Biochemist: The target is dihydroneopterin aldolase from Candidatus Bathyarchaeota: MGRIDPAKKYFDPSITDRERAIFEGGITLGAIYHQFVGIPITKNKKLAKILEKVITETMKIQPYKTDVKVRINLKKLKKSGKTPYSYETLKGEHLDVKVKTSYGKAKAILRMRYIPKLNYTLMYVEKVTPKKP

The starting minibinder is: SKELEEFLSKFKDDKARKLVKIIMAAIEEGNEEKLIAAIRKAAQELGGDKELFKELFKFVQKQMKENQ

This is the structural model for those sequences.
């Protein structure tokens, strides 16, 4: 992976494998948000599962991703009523995403999920290994 | 069929129309893997046109409900 990364020369030479793994995970979280937030959704569980798999499969093919898990929380749609013709749009608050990346010897876990105490959807680094020396 | 042809007329690109046809075939066959793959490819091909992708996904939802 590191020996066949032709893009490495464009990065600041001080960027560590840890920082690269985090950066690549951030790209994926941003891509999920940008590409899928705003599409229409309903409370149909079967369609939600299909969308989860579409997002997962689309993002897993990007470089350095070792796992992408997506869940769509339909419970947030209760405020819009229960009519199937009252289409809501996918929002960040509906998404619960975990992205795992690997670059060189570094691995990162990033999340995008709604945080009730903060009342918004947070994208953050949950864990990175190895720990700093 | 007539509903499909009307929807296809919204697309100017032959790649997009082929993807819609693949999606429809997958829905009719009940082939979930084929459906996911076709929608994934549509996300790659139509990603720059968010409005058209939203219309596609709305159409898919309608067609899947009618096939229940």
């Amino acid at each position: 992976m590191g020996r066949i990364d032709p893009a490495k020369k464009y990065f600041d030479p001080s960027i560590t494998d840890r920082e690269r793994a985090i950066f690549e995970g951030g790209i994926t979280l941003g891509a999920i948000y940008h590409q899928f937030v705003g599409i229409p959704i309903t409370k149909n569980k079967k369609l939600a599962k299909i969308l989860e798999k579409v997002i997962t499969e689309t993002m897993k093919i990007q470089p350095y991703k070792t796992d992408v898990k997506v869940r769509i929380n339909l419970k947030k749609l209760k405020k819009s009523g229960k009519t199937p013709y009252s289409y809501e749009t996918l929002k960040g608050e509906h998404l619960d995403v975990k992205v795992k990346t690997s670059y060189g010897k570094a691995k990162a876990i990033l999340r995008m999920r709604y945080i009730p105490k903060l009342n918004y959807t947070l994208m953050y680094v949950e864990k990175v290994t190895p720990k700093k020396p | 069929s007539k509903e499909l042809e009307e929807f296809l007329s919204k697309f100017k690109d032959d790649k997009a129309r082929k993807l819609v046809k693949i999606i429809m075939a997958a829905i009719e066959e009940g082939n979930e893997e084929k459906l996911i793959a076709a929608i994934r490819k549509a996300a790659q091909e139509l990603g720059g046109d968010k409005e058209l992708f939203k219309e596609l996904f709305k159409f898919v939802q309608k067609q899947m409900k009618e096939n229940q």

Structural biologist: Every structure and binding outcome here comes from computation, not experiment.

Biochemist: The first round is E32→L. Binder E32 rests against target I50 and forms a salt bridge with target K53. Could this cost the binder some predicted grip?

Structural biologist: Yes, the modelled grip loosens, and no reliable binding arrangement emerges. Leucine cannot pair with the lysine's charge, which probably helps position the binder. The starting design remains the parent.

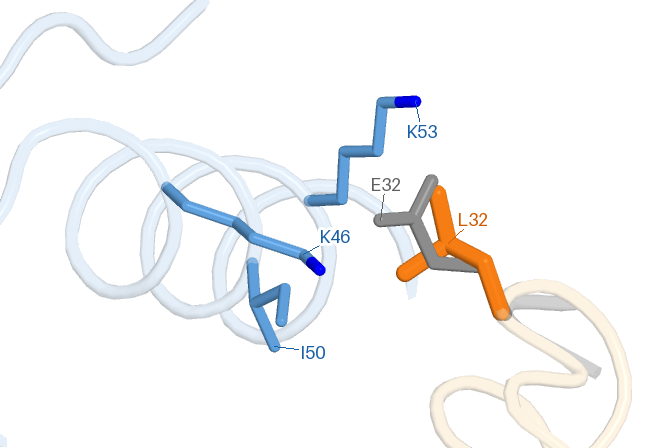
E32→L near target K46, I50 and K53, with the old side chain gray, the new one orange and target residues blue. Here and below, any dashes link polar atoms that lie close in one sampled model; only those that persist from model to model count as bonds in the text.

Biochemist: Binder F57 lies against target I39 and L51. How does F57→Y affect the computed favourability of binding?

Structural biologist: It goes down, and the binder's placement becomes uncertain. The added hydroxyl may be hard to accommodate among these hydrophobic side chains.

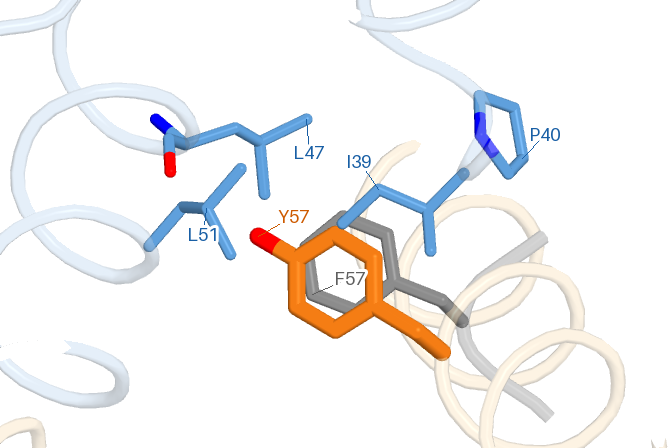
F57→Y beside target I39, P40, L47 and L51.

Biochemist: Next is K54→A/Q61→N/Q68→N. Binder K54 touches target G38, I39 and P40; binder Q61 hydrogen-bonds to target P40's backbone and touches L47; binder Q68 grazes target N44. Is this a weaker or stronger partner?

Structural biologist: Apparently neither, by prediction, so the parent stays. Binder N61 keeps glutamine's contacts, A54 only brushes target P40, and N68 has no lasting partner. The lysine's packing seems dispensable in this combination.

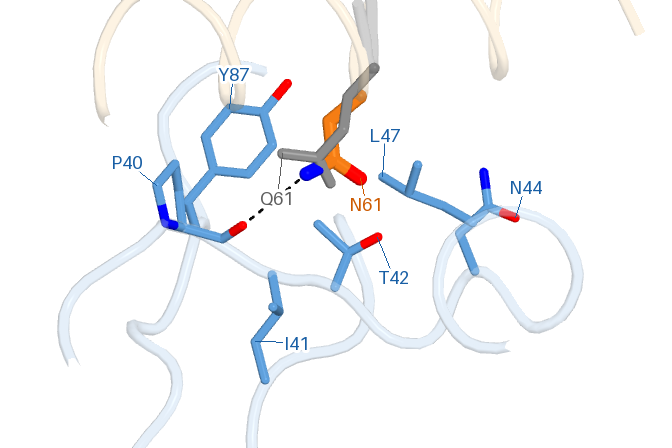
Q61→N among target P40, I41, T42, N44, L47 and Y87.

Biochemist: Binder I36 sits against target I50, K53 and V54. Could I36→V boost the expected affinity?

Structural biologist: Yes, predicted binding improves, and this becomes the parent. Valine keeps target K53 and V54 while giving up I50. A shorter branched side chain may fit more comfortably against this target helix.

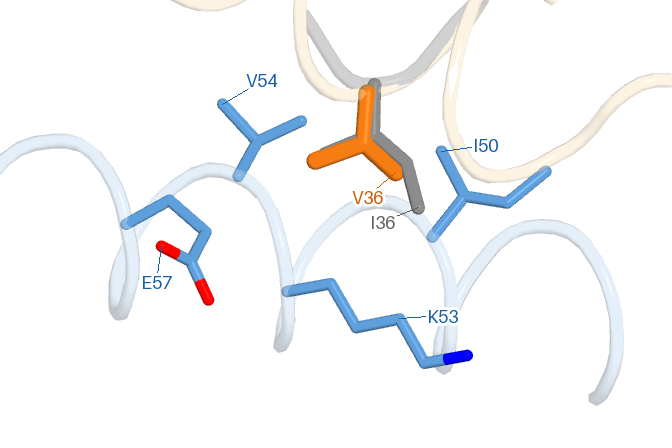
I36→V facing target I50, K53, V54 and E57.

Biochemist: Binder F53 touches target F36 and I39, binder K54 meets target G38 and I39, and binder F57 meets target I39 and L51. Could F53→I/K54→L/F57→W cost some modelled grip?

Structural biologist: Yes, the predicted grip loosens greatly, leaving no trustworthy placement. Tryptophan may be too bulky for this hydrophobic patch, though the substitutions cannot be judged separately.

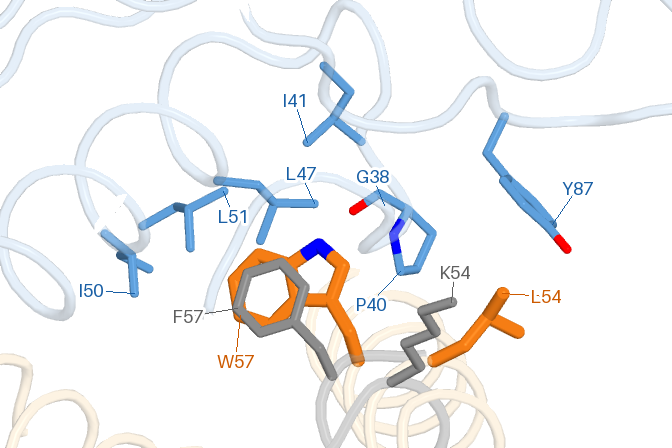
F57→W and K54→L near target G38, P40, L47 and L51.

Biochemist: Binder L35 leans on target I50. What does L35→Y do to the computed favourability of binding?

Structural biologist: It falls. Tyrosine touches target I50 and V54, and binder R40 gains a salt bridge with target E57, but binder K50 loses its hydrogen bond to target H34's backbone. The ring may favor one side of the interface at the other's expense.

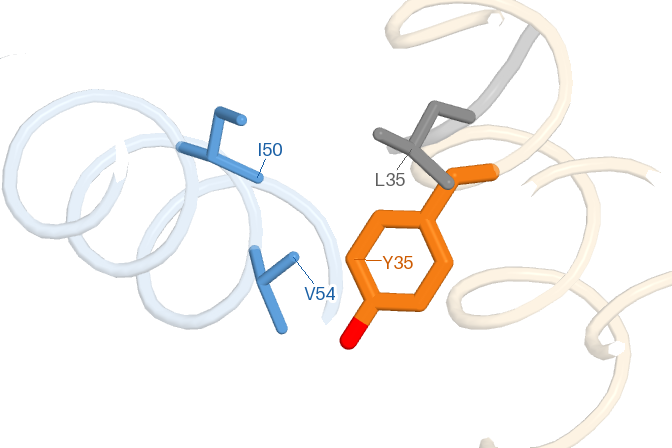
L35→Y beside target I50 and V54.

Biochemist: Now E32→Q/K50→I/K54→R. Binder E32 pairs with target K53 and touches I50, binder K50 bonds to target H34's backbone, and binder K54 touches target G38 and I39. Weaker or stronger?

Structural biologist: Much weaker, the prediction suggests, with no dependable arrangement. Removing both the salt bridge's negative charge and a hydrogen-bond donor could explain it, but no substitution can be singled out.

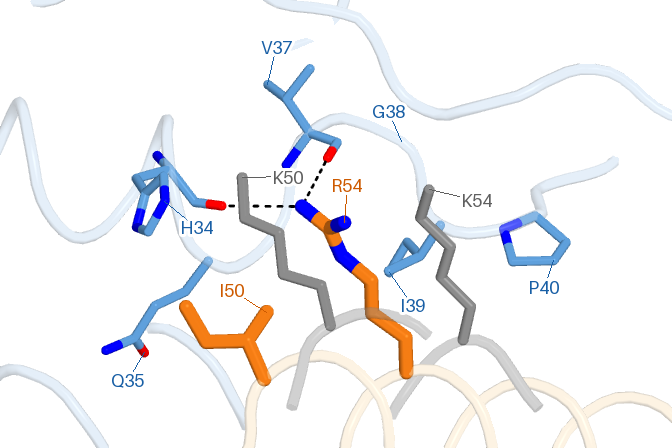
K54→R and K50→I near target H34, Q35, V37, G38 and I39.

Biochemist: Binder V36 touches target K53 and V54, binder K54 meets target G38 and I39, and binder Q61 engages target P40 and L47. Could V36→M/K54→R/Q61→M boost predicted affinity?

Structural biologist: No, it is expected to reduce binding. Binder M36 adds target E57, binder R54 bonds to the backbone of target H34, Q35 and V37, and binder M61 touches target P40 and L51. However, the hydrogen bonds from binder K50 and Q61 disappear, perhaps outweighing those gains.

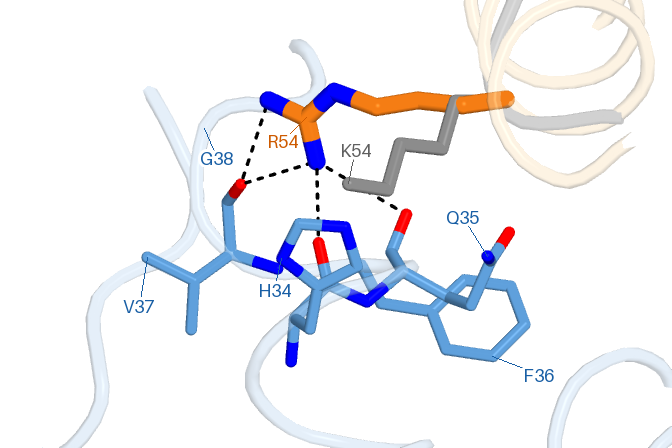
K54→R near target H34, Q35 and V37, with the old binder laid onto the new pose.

Biochemist: Binder R40 lies along target E57 and T58, while binder E32 still meets target I50 and K53, and binder K54 target G38 and I39. Could E32→L/R40→L/K54→Q cost some computed grip?

Structural biologist: Yes, the predicted grip loosens sharply, and the binder cannot be placed reliably. E32→L is unfavorable alone in the first round, so the missing salt bridge plausibly contributes.

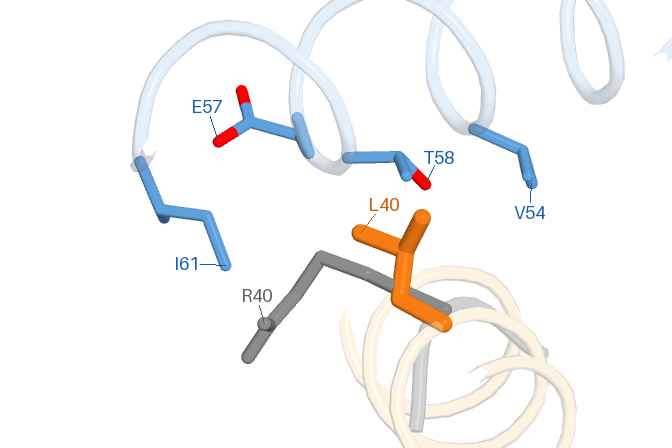
R40→L near target V54, E57, T58 and I61, with the variant laid onto the parent's pose.

Biochemist: Binder Q61 hydrogen-bonds to target P40's backbone and touches L47. How does Q61→I affect the modelled favourability of binding?

Structural biologist: It goes up, and Q61→I joins I36→V in the parent. Isoleucine nestles against target P40, T42 and L47. Its branched hydrophobic shape apparently suits this largely nonpolar spot well enough to repay the lost hydrogen bond.

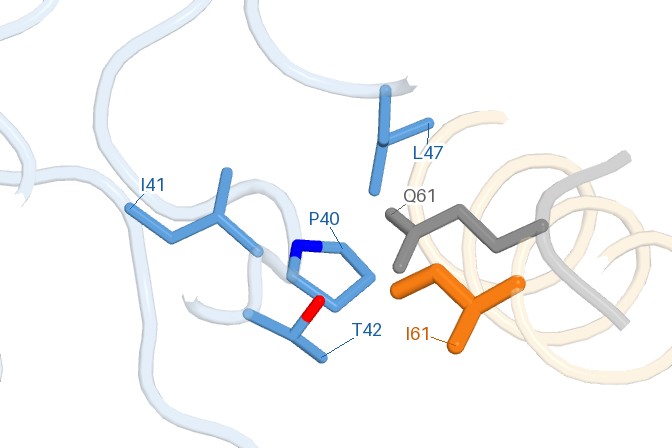
Q61→I among target P40, I41, T42 and L47.

Biochemist: Binder R40 rests on target E57 and T58. Is the R40→A variant a weaker or stronger partner?

Structural biologist: Far stronger, by prediction, and it becomes the parent. Alanine keeps both neighbors, binder A43's backbone now hydrogen-bonds to target Q35, and binder Q44 bonds to the backbone of target E57 and T58. Removing the long arginine probably lets the helix settle closer.

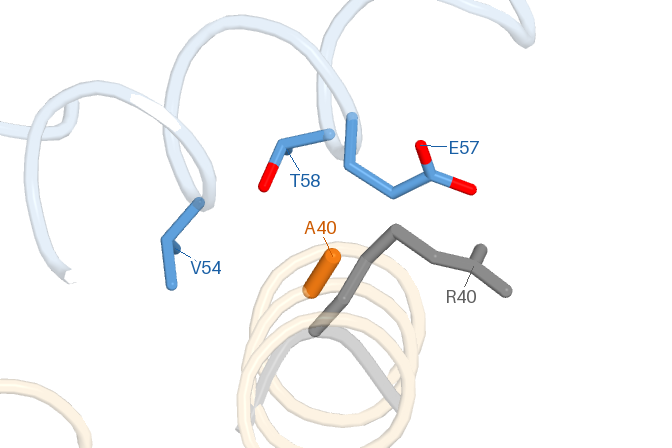
R40→A facing target V54, E57 and T58.

Biochemist: Binder V36 touches target K53 and V54, binder A40 meets target E57 and T58, and binder A43 engages target Q35 and T58. Could V36→H/A40→P/A43→I boost the expected affinity?

Structural biologist: No, predicted binding drops steeply. The binder shifts, with its H36 on target I50 and K53, and its P40 and I43 on target V54. Binder E32 loses its salt bridge. Added bulk and proline's tendency to distort helices may both contribute.

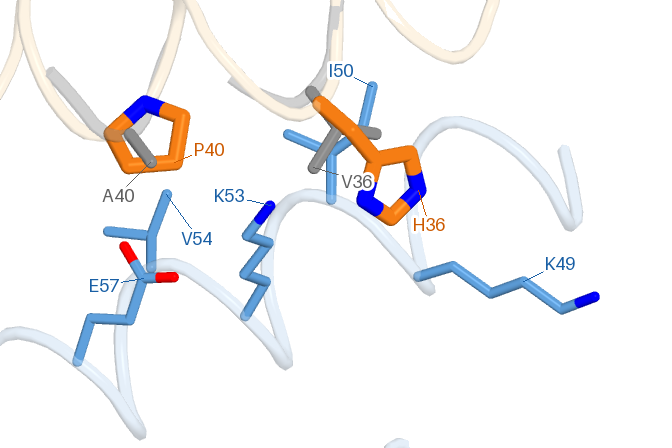
V36→H and A40→P near target I50, K53, V54 and E57, with the old binder laid onto the new pose.

Biochemist: Binder F53 touches target F36 and I39, while binder loop residues D49 and Q68 make no persistent contact. Could D49→E/F53→M/Q68→S cost some predicted grip?

Structural biologist: No, the modelled grip tightens, and all three enter the parent. Binder M53 keeps those neighbors and adds target Q35, which also gains a hydrogen bond with binder G47's backbone. Binder E49 and S68 remain unengaged. Methionine's flexibility may help, but its contribution is not isolated.

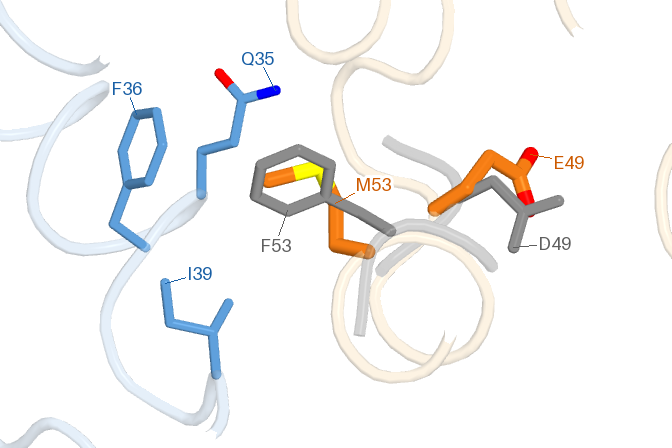
F53→M and D49→E with target Q35, F36 and I39.

Biochemist: Binder F57 now sits among target F36, I39, P40 and L51. How does the computed favourability of binding respond to F57→N?

Structural biologist: It plunges, and no credible complex emerges. Small, polar asparagine presumably cannot cover this hydrophobic patch. Together with the tyrosine result, that suggests a preference for a wholly nonpolar ring.

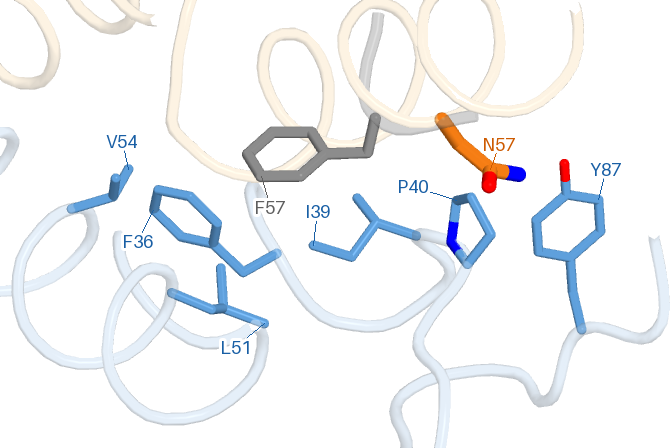
F57→N near target F36, I39, P40 and L51, with the variant laid onto the parent's pose.

Biochemist: Binder K62 just brushes target Y87. Does K62→D make a weaker or stronger partner?

Structural biologist: Neither, as far as the prediction shows, so the parent keeps lysine. Aspartate hydrogen-bonds to target Y87, but binder I61 loses target L47, and binder K65 loses its bond to target P84's backbone. The changes may cancel.

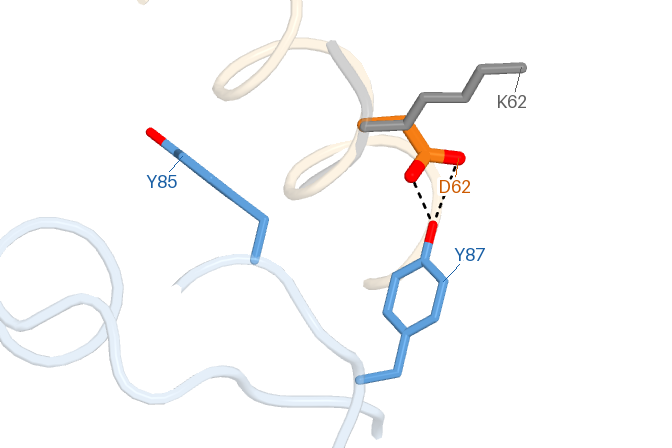
K62→D beside target Y85 and Y87.

Biochemist: Binder V36 lies against target K53 and V54. Could V36→A boost modelled affinity?

Structural biologist: No, binding is predicted to weaken. Alanine keeps target K53 but loses V54, and binder Q44 loses its bond to target E57's backbone. Valine seems the best size tried here, with alanine too short to fill the space.

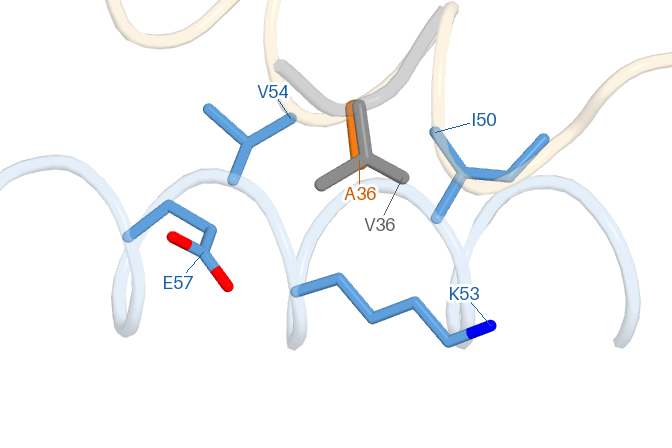
V36→A facing target I50, K53, V54 and E57.

Biochemist: Which design comes out best overall?

Structural biologist: The one carrying I36→V/R40→A/D49→E/F53→M/Q61→I/Q68→S. It is predicted to bind far better than the start, with a confidently modelled interface: SKELEEFLSKFKDDKARKLVKIIMAAIEEGNEEKLVAAIAKAAQELGGEKELMKELFKFVIKQMKENS

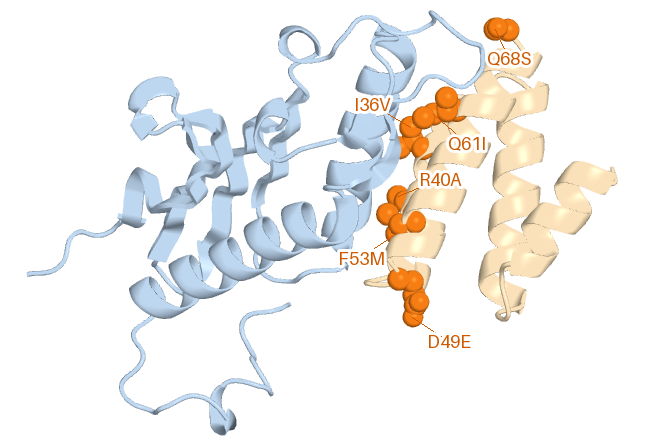
The final complex, with the target pale blue, the binder pale orange and side chains that differ from the start as orange spheres.

Biochemist: What does this target want from a binder?

Structural biologist: The predictions favor a hydrophobic face on one binder helix. That means phenylalanine at 57 against target F36, I39, P40 and L51, and isoleucine at 61 against target P40, I41, T42, L47 and Y87. Methionine appears to suit 53, though it only occurs in combination.

On the neighboring helix, they favor glutamate at 32 to pair with target K53, valine at 36 against target V54, and a small alanine at 40, which seems to let binder A43 and Q44 form their hydrogen bonds. Binder K50's bonds to the target backbone also look worth keeping.

They disfavor leucine at 32, tyrosine at 35, alanine at 36 and polar groups at 57. Combinations that put bulk or proline on the closely fitting face around 36, 40 and 43 also fare poorly, and new contacts need not help when existing ones are lost.